User: The target is the N-lysine methyltransferase KMT5A-like protein of Dysidea avara.

Target sequence: MMNTRGAKRSVSASSRSVMNLKREGYKSQSTLPQASRRSGRKCRSMLEKEKLDQWKEKVRLQENLPGLKVVEFEEKGRGVVSSYFIPRGSYVCEYCGKLLTREKALLKEREYESDATVGCYMYYFAFRGEKYCVDATEEDGTLGRLINHSRTFANLKSQGIEVDETPHLIFYATRDIKPEEELLYDYGDRSTASLRVHPWLKS

Starting nanobody, numbered sequentially along the chain: QVQLQESGGGLVQAGGSLRLSCVASGRISSSTQMVWFRQAPGKERKFVAAIYSSATAYAESVKGRFTISRDNAKNTVHLQMNSLKPEDTAVYYCHSLNMLSGNDYWGKGTQVTVSS

Backbone model:
Amino acid sequence: MMNTRGAKRSVSASSRSVMNLKREGYKSQSTLPQASRRSGRKCRSMLEKEKLDQWKEKVRLQENLPGLKVVEFEEKGRGVVSSYFIPRGSYVCEYCGKLLTREKALLKEREYESDATVGCYMYYFAFRGEKYCVDATEEDGTLGRLINHSRTFANLKSQGIEVDETPHLIFYATRDIKPEEELLYDYGDRSTASLRVHPWLKS
Amino acid sequence: QVQLQESGGGLVQAGGSLRLSCVASGRISSSTQMVWFRQAPGKERKFVAAIYSSATAYAESVKGRFTISRDNAKNTVHLQMNSLKPEDTAVYYCHSLNMLSGNDYWGKGTQVTVSS
């Protein structure tokens, strides 16, 4: 089921933007009349589960939000923008890399510290009581590692999700984002260890 | 499936105006954004303007000169191009993207040539 192209096209289930229909942006099976705080309505937890299922499928398919592109900034190097509007709550992309336990990641980070040419792409996180890191140091053609930092202007947030018994990190939009607006998240959501190799994060 | 048909391109002198239209063969849903891109010879296709619901956005190079608008009753998007410059010479493409399904469609493009 979750691997069919028909599910991604869901054209036959398309509906209008009227506002119980406002939830159509993610999966309309969860939209029930908003008058139902009662047992018959789809509550926020049911809507969250349907969204999560869609996001897991995007991770499995390595499906980024359409129109993401790399741009070159004069003094900070590469960054990521979109050619399209991104509505608040949209799945954007995964922070891809090698998944490590925290212990292995700390050893790997010491190895990287001896090489001044290596930037910091280690994203530490906790998931269900366990500590992990996604190591994106090696370029793999994916965009998550190219998204830059801003504390003040962040428009993305990361979230851990489990896909096929493995934790993954994904980015989603925390507000509406315009075409050509840079995608940014707060690297403070990572660990203080990564801040030592990115002096611009102190801003 | 949606088909997009651009019109309104042509040759114009610098400082002049053109109005591009893009007619969609099917209904343009509220989850669909409509985008104009342009491609000059030998260059990559570049964003020009977009409309999504009531929100509009423009590339910096056209801001203040170009206006995107939508007529939902006619399934049509327009690009009003004023104060045209030779640098605006390109093939202009209409593009739709449905944010729910991920389906996207491209028009065939219309040539705009601005002579000095």

All structures and binding effects discussed here are computed, not measured.

What do the binder mutations Y52H and L97F do together?

Advisor: They are predicted to weaken binding, so the starting design stays. Binder His52 meets target Phe85 and Pro87 as tyrosine does, and Phe97 keeps leucine's contacts with target Pro66 and Tyr84. However, the binder shifts: its Ala57 reaches target Lys178, while its Phe37 leaves target Ser83 and Tyr84. That lost packing may explain the cost.

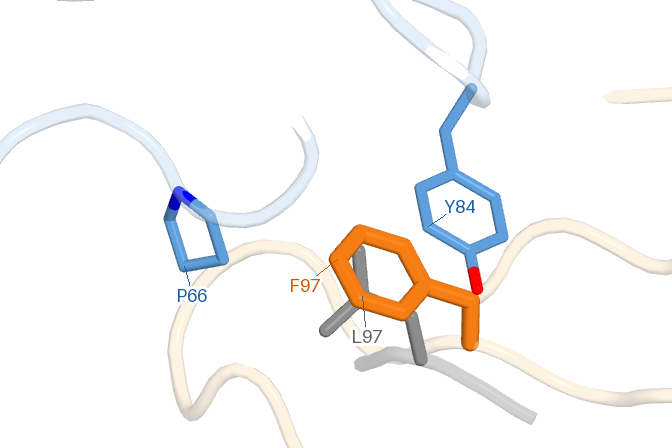
L97F beside target Pro66 and Tyr84, with the old side chain gray, the new one orange and target residues blue. Each close-up shows one of several predicted models, with close polar atoms joined by dashes; some don't hold up in repeat predictions, and the text doesn't count them.

User: What about Y52K with L97Y?

Advisor: This is a large predicted loss, and both are dropped. The variant cannot be placed reliably on the target, so its contacts are unknown. A charge and a hydroxyl may be poorly suited to the target's aromatic and proline rings.

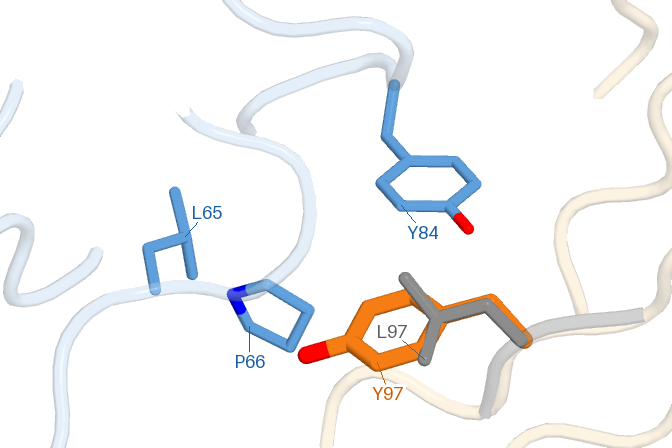
L97Y, with the variant overlaid on the earlier pose, near target Leu65, Pro66 and Tyr84.

User: How do L100F and Y105M fare in CDR3?

Advisor: The ranking is essentially unchanged, and neither is kept. Although the binder moves, neither position touches the target consistently before or after mutation.

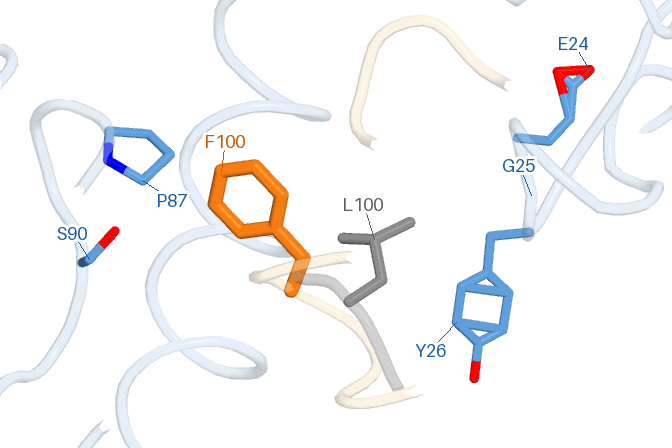
L100F with target Glu24, Gly25, Tyr26, Pro87 and Ser90.

User: And L100Q with G102F, in the same loop?

Advisor: This variant ranks higher and becomes the best design so far. Binder Gly102 has no stable contact, whereas Phe102 lies against target Leu65 and Pro66. Position 100 has no lasting partner as leucine or glutamine. Covering a hydrophobic patch with the new ring plausibly helps, though the two mutations are not tested separately.

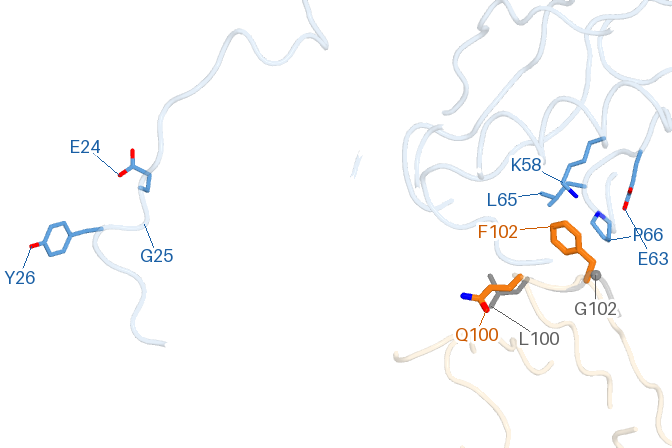
G102F and L100Q with nearby target residues, including Lys58, Glu63, Leu65 and Pro66.

User: What happens with A50I and Y52P in CDR2?

Advisor: The pair is computed to be strongly unfavorable and is discarded. Beforehand, binder Ala50 and Tyr52 both touch target Phe85, and the tyrosine also reaches target Pro87. Afterward, no dependable binding arrangement emerges. Isoleucine could crowd the site, while proline removes an aromatic ring and could distort the loop.

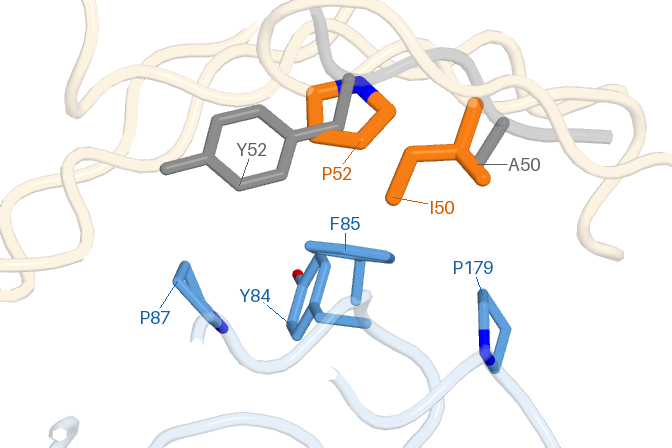
A50I and Y52P with target Tyr84, Phe85, Pro87 and Pro179.

User: What does S53Q do alone?

Advisor: Predicted binding stays about the same, so serine remains. Neither side chain at this CDR2 position engages the target steadily.

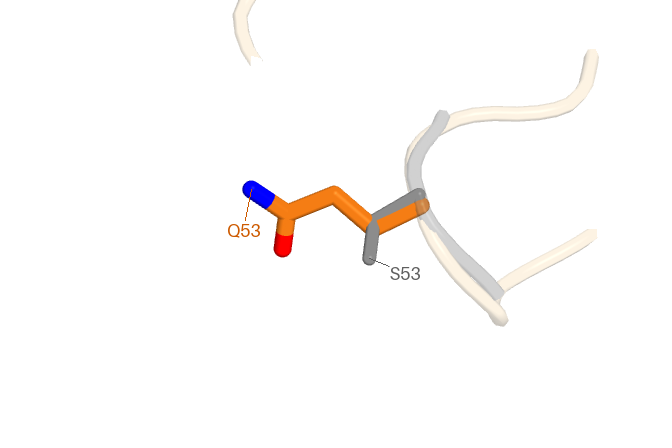
S53Q, with no target residue close enough to draw.

User: And T56K, further along CDR2?

Advisor: It ranks about level and is set aside. Binder Thr56 only grazes target Phe85 and Lys178, and Lys56 grazes just Phe85, so little contact seems to be at stake.

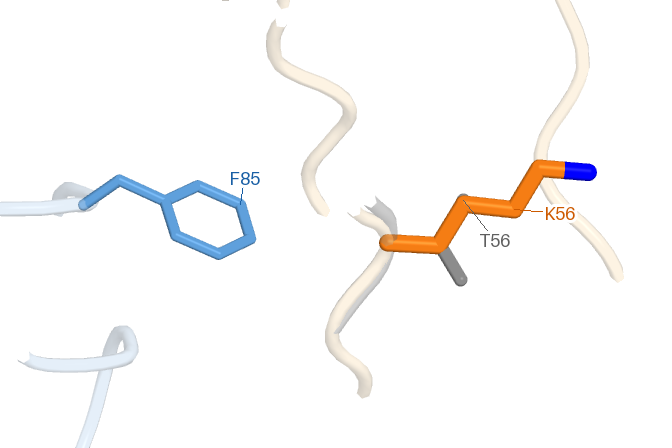
T56K near target Phe85, with the old binder overlaid on the new pose.

User: How about A55L with T56N?

Advisor: There is no clear predicted gain or loss, and neither carries forward. Binder Leu55 keeps alanine's contact with target Phe85 and adds target Asp176, though a hydrocarbon probably gains little beside a charged residue. Asn56 still brushes Phe85 but loses threonine's faint contact with target Lys178.

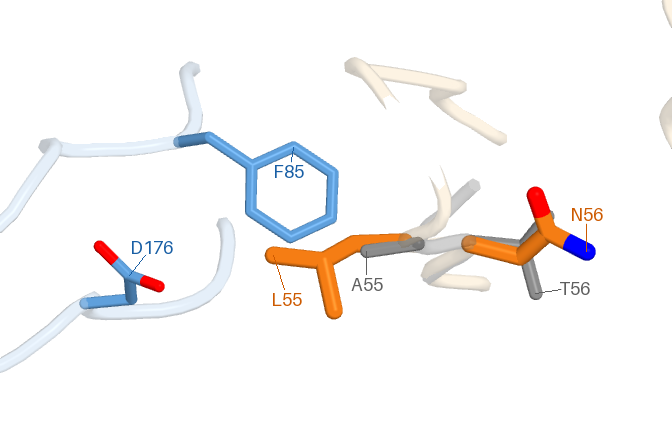
A55L and T56N near target Phe85 and Asp176, with the old binder overlaid on the new pose.

User: What comes of combining A55G with H95Y?

Advisor: The variant ranks far lower and is rejected. In CDR3, binder His95 both rests against target Tyr84 and hydrogen-bonds to it, while Tyr95 keeps only the packing. Gly55 loses target Phe85, and binder Val35 and Phe47 lose target Tyr84 and Glu180, respectively.

New hydrogen bonds join binder Ser54 to target Asp176 and the binder's Gln100 backbone to target Lys58, and binder Met99 reaches target Leu65. These apparently cannot offset the disruption around the two aromatic rings, though neither mutation can be blamed alone.

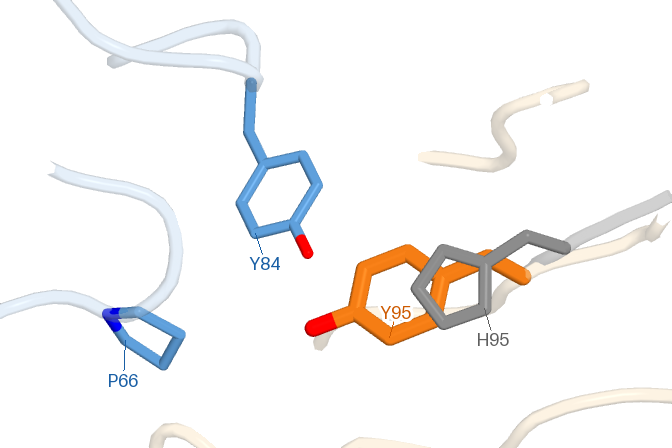
H95Y beside target Pro66 and Tyr84.

User: What about M99I and F102Y in CDR3?

Advisor: They are computed to be roughly neutral and are not adopted. Binder Ile99 touches target Pro87 as methionine does. Tyr102 retains target Leu65 and Pro66, adds target Glu63 and hydrogen-bonds to target Lys58. That bond may merely repay the cost of removing water from polar groups.

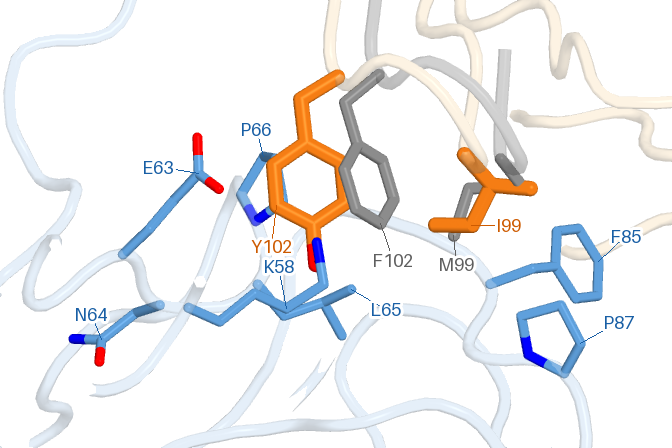
F102Y and M99I with target residues including Lys58, Glu63, Leu65, Pro66 and Pro87.

User: What does Y52A do by itself?

Advisor: It is predicted to weaken binding greatly, so tyrosine stays. Binder Ala52 still touches target Phe85 but no longer reaches Pro87, and binder Phe47 loses target Glu180. Binder Met99 gains target Leu65, and Phe102 gains target Lys58 and Glu63, without making up the difference. This single mutation suggests that a ring spanning Phe85 and Pro87 matters.

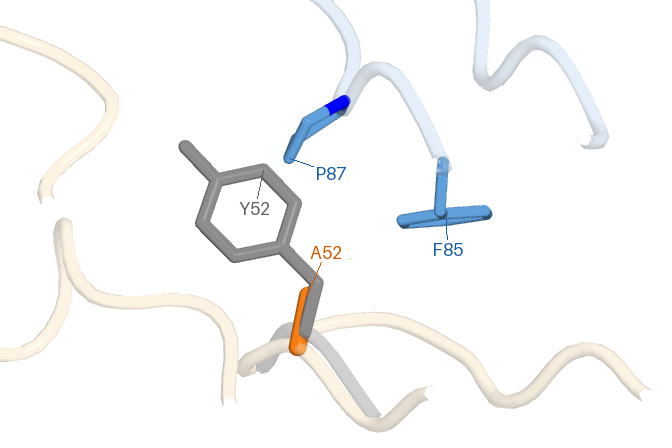
Y52A beside target Phe85 and Pro87, with the old binder overlaid on the new pose.

User: And L97I?

Advisor: The ranking hardly moves, and leucine is retained. Both isomers sit against target Pro66 and Tyr84, suggesting that this spot accepts either branching pattern at the same size.

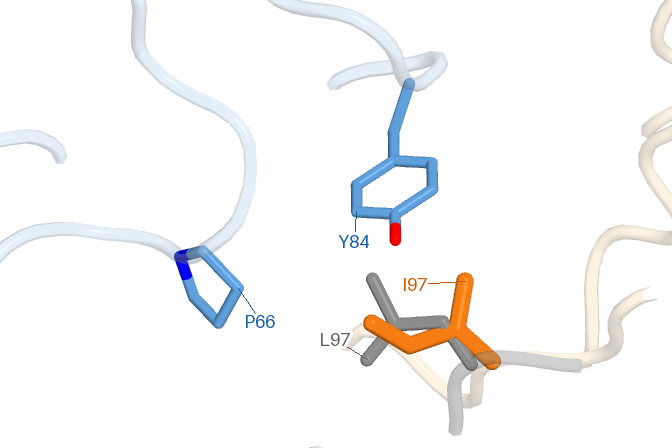
L97I beside target Pro66 and Tyr84.

User: How does A55I with T56S compare?

Advisor: It is a predicted loss, and the pair is dropped. Binder Ile55 keeps alanine's contact with target Phe85. Ser56 skims that ring but no longer target Lys178, while binder Phe102 gains target Lys58. These small differences do not explain the result.

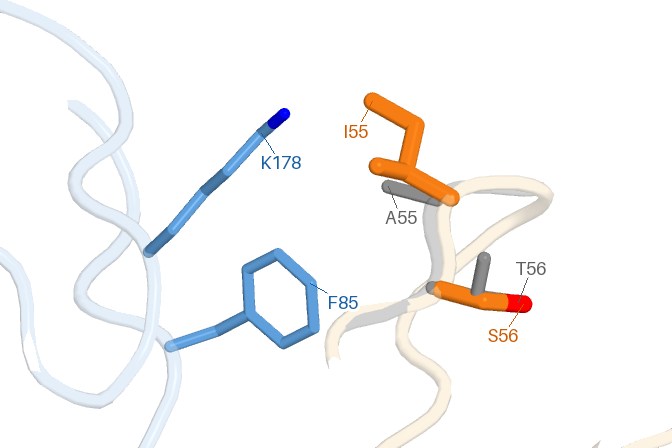
A55I and T56S near target Phe85 and Lys178, with the old binder overlaid on the new pose.

User: What about A57V in CDR2?

Advisor: This mutation is predicted to strengthen binding and joins the best design so far. Binder Val57 touches target Phe85 and Pro179 as alanine does, perhaps filling the space more fully.

Changes elsewhere complicate that reading. The binder's Phe102 meets target Lys58, which also hydrogen-bonds to the binder's Gln100 backbone. Binder Gln33, Phe37 and Phe47 lose target Tyr84, Ser83 and Glu180, respectively, and binder Lys63 approaches the similarly charged target Lys178.

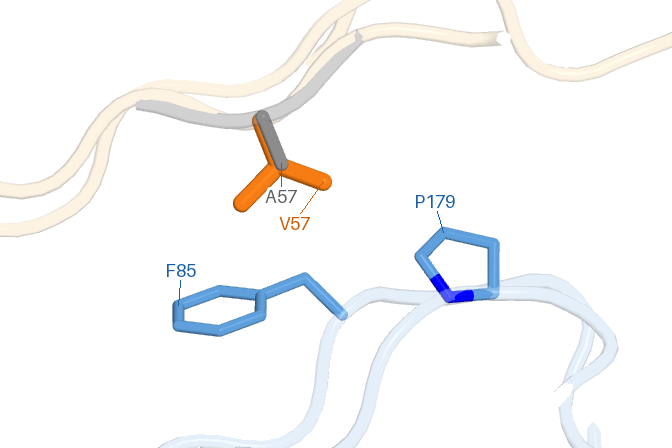
A57V beside target Phe85 and Pro179, with the old binder overlaid on the new pose.

User: And S53Q together with Q100L?

Advisor: The combination is computed to be favorable, and both are kept. Binder Gln53, like serine, has no stable target contact. Restoring Leu100 gives up glutamine's contact with target Gln54 but preserves the backbone hydrogen bond to target Lys58, and the binder shifts. These contacts offer no clear explanation. S53Q alone is neutral in an earlier design, which hints at a role for leucine without isolating it.

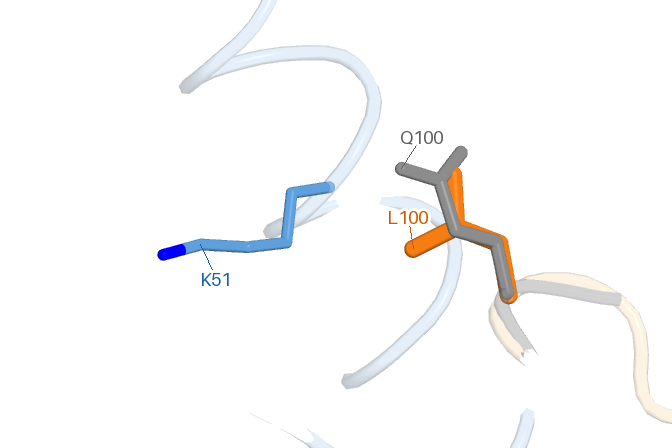
Q100L near target Lys51, with the old binder overlaid on the new pose.

User: Which design is best overall?

Advisor: The one carrying S53Q, A57V and G102F, which ranks far higher than the start and has a confidently predicted interface.

Its sequence is: QVQLQESGGGLVQAGGSLRLSCVASGRISSSTQMVWFRQAPGKERKFVAAIYQSATVYAESVKGRFTISRDNAKNTVHLQMNSLKPEDTAVYYCHSLNMLSFNDYWGKGTQVTVSS

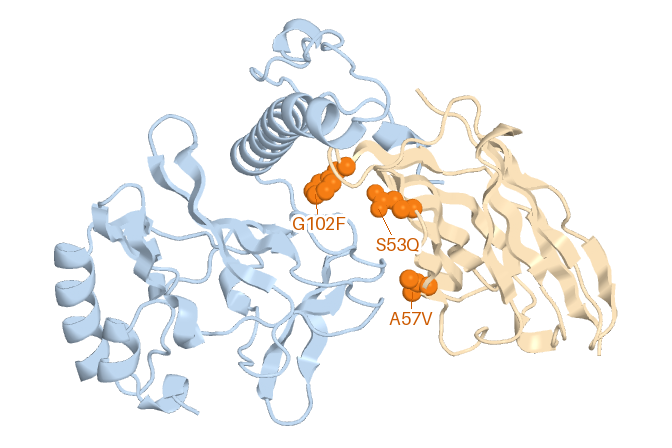
The whole complex, with the target pale blue, the binder pale orange and side chains that differ from the start as orange spheres.

User: What does this target want from a binder?

Advisor: The predictions favor close, mostly hydrophobic packing around the target loop bearing Tyr84, Phe85 and Pro87. Binder Val35, Phe37, His95 and Leu97 surround Tyr84, with histidine supplying a hydrogen bond and either leucine or isoleucine suiting position 97. Binder Gln33 hydrogen-bonds to the backbone of Phe85, and beside that residue valine is favored over alanine at binder position 57. Binder Tyr52 spans Phe85 and Pro87, with Met99 also touching the proline.

The higher-ranking designs also place an aromatic ring at binder position 102, over target Leu65 and Pro66. In the best one, the backbones of binder Leu100 and Ser101 hydrogen-bond to Lys58 on a target helix.

The predictions argue most directly against shrinking binder Tyr52 to alanine. They also disfavor variants with other replacements there, aromatic rings at 97, or Gly55 with Tyr95, although that evidence comes from paired mutations. Adding contacts around the edge is not expected to compensate for disturbing this core.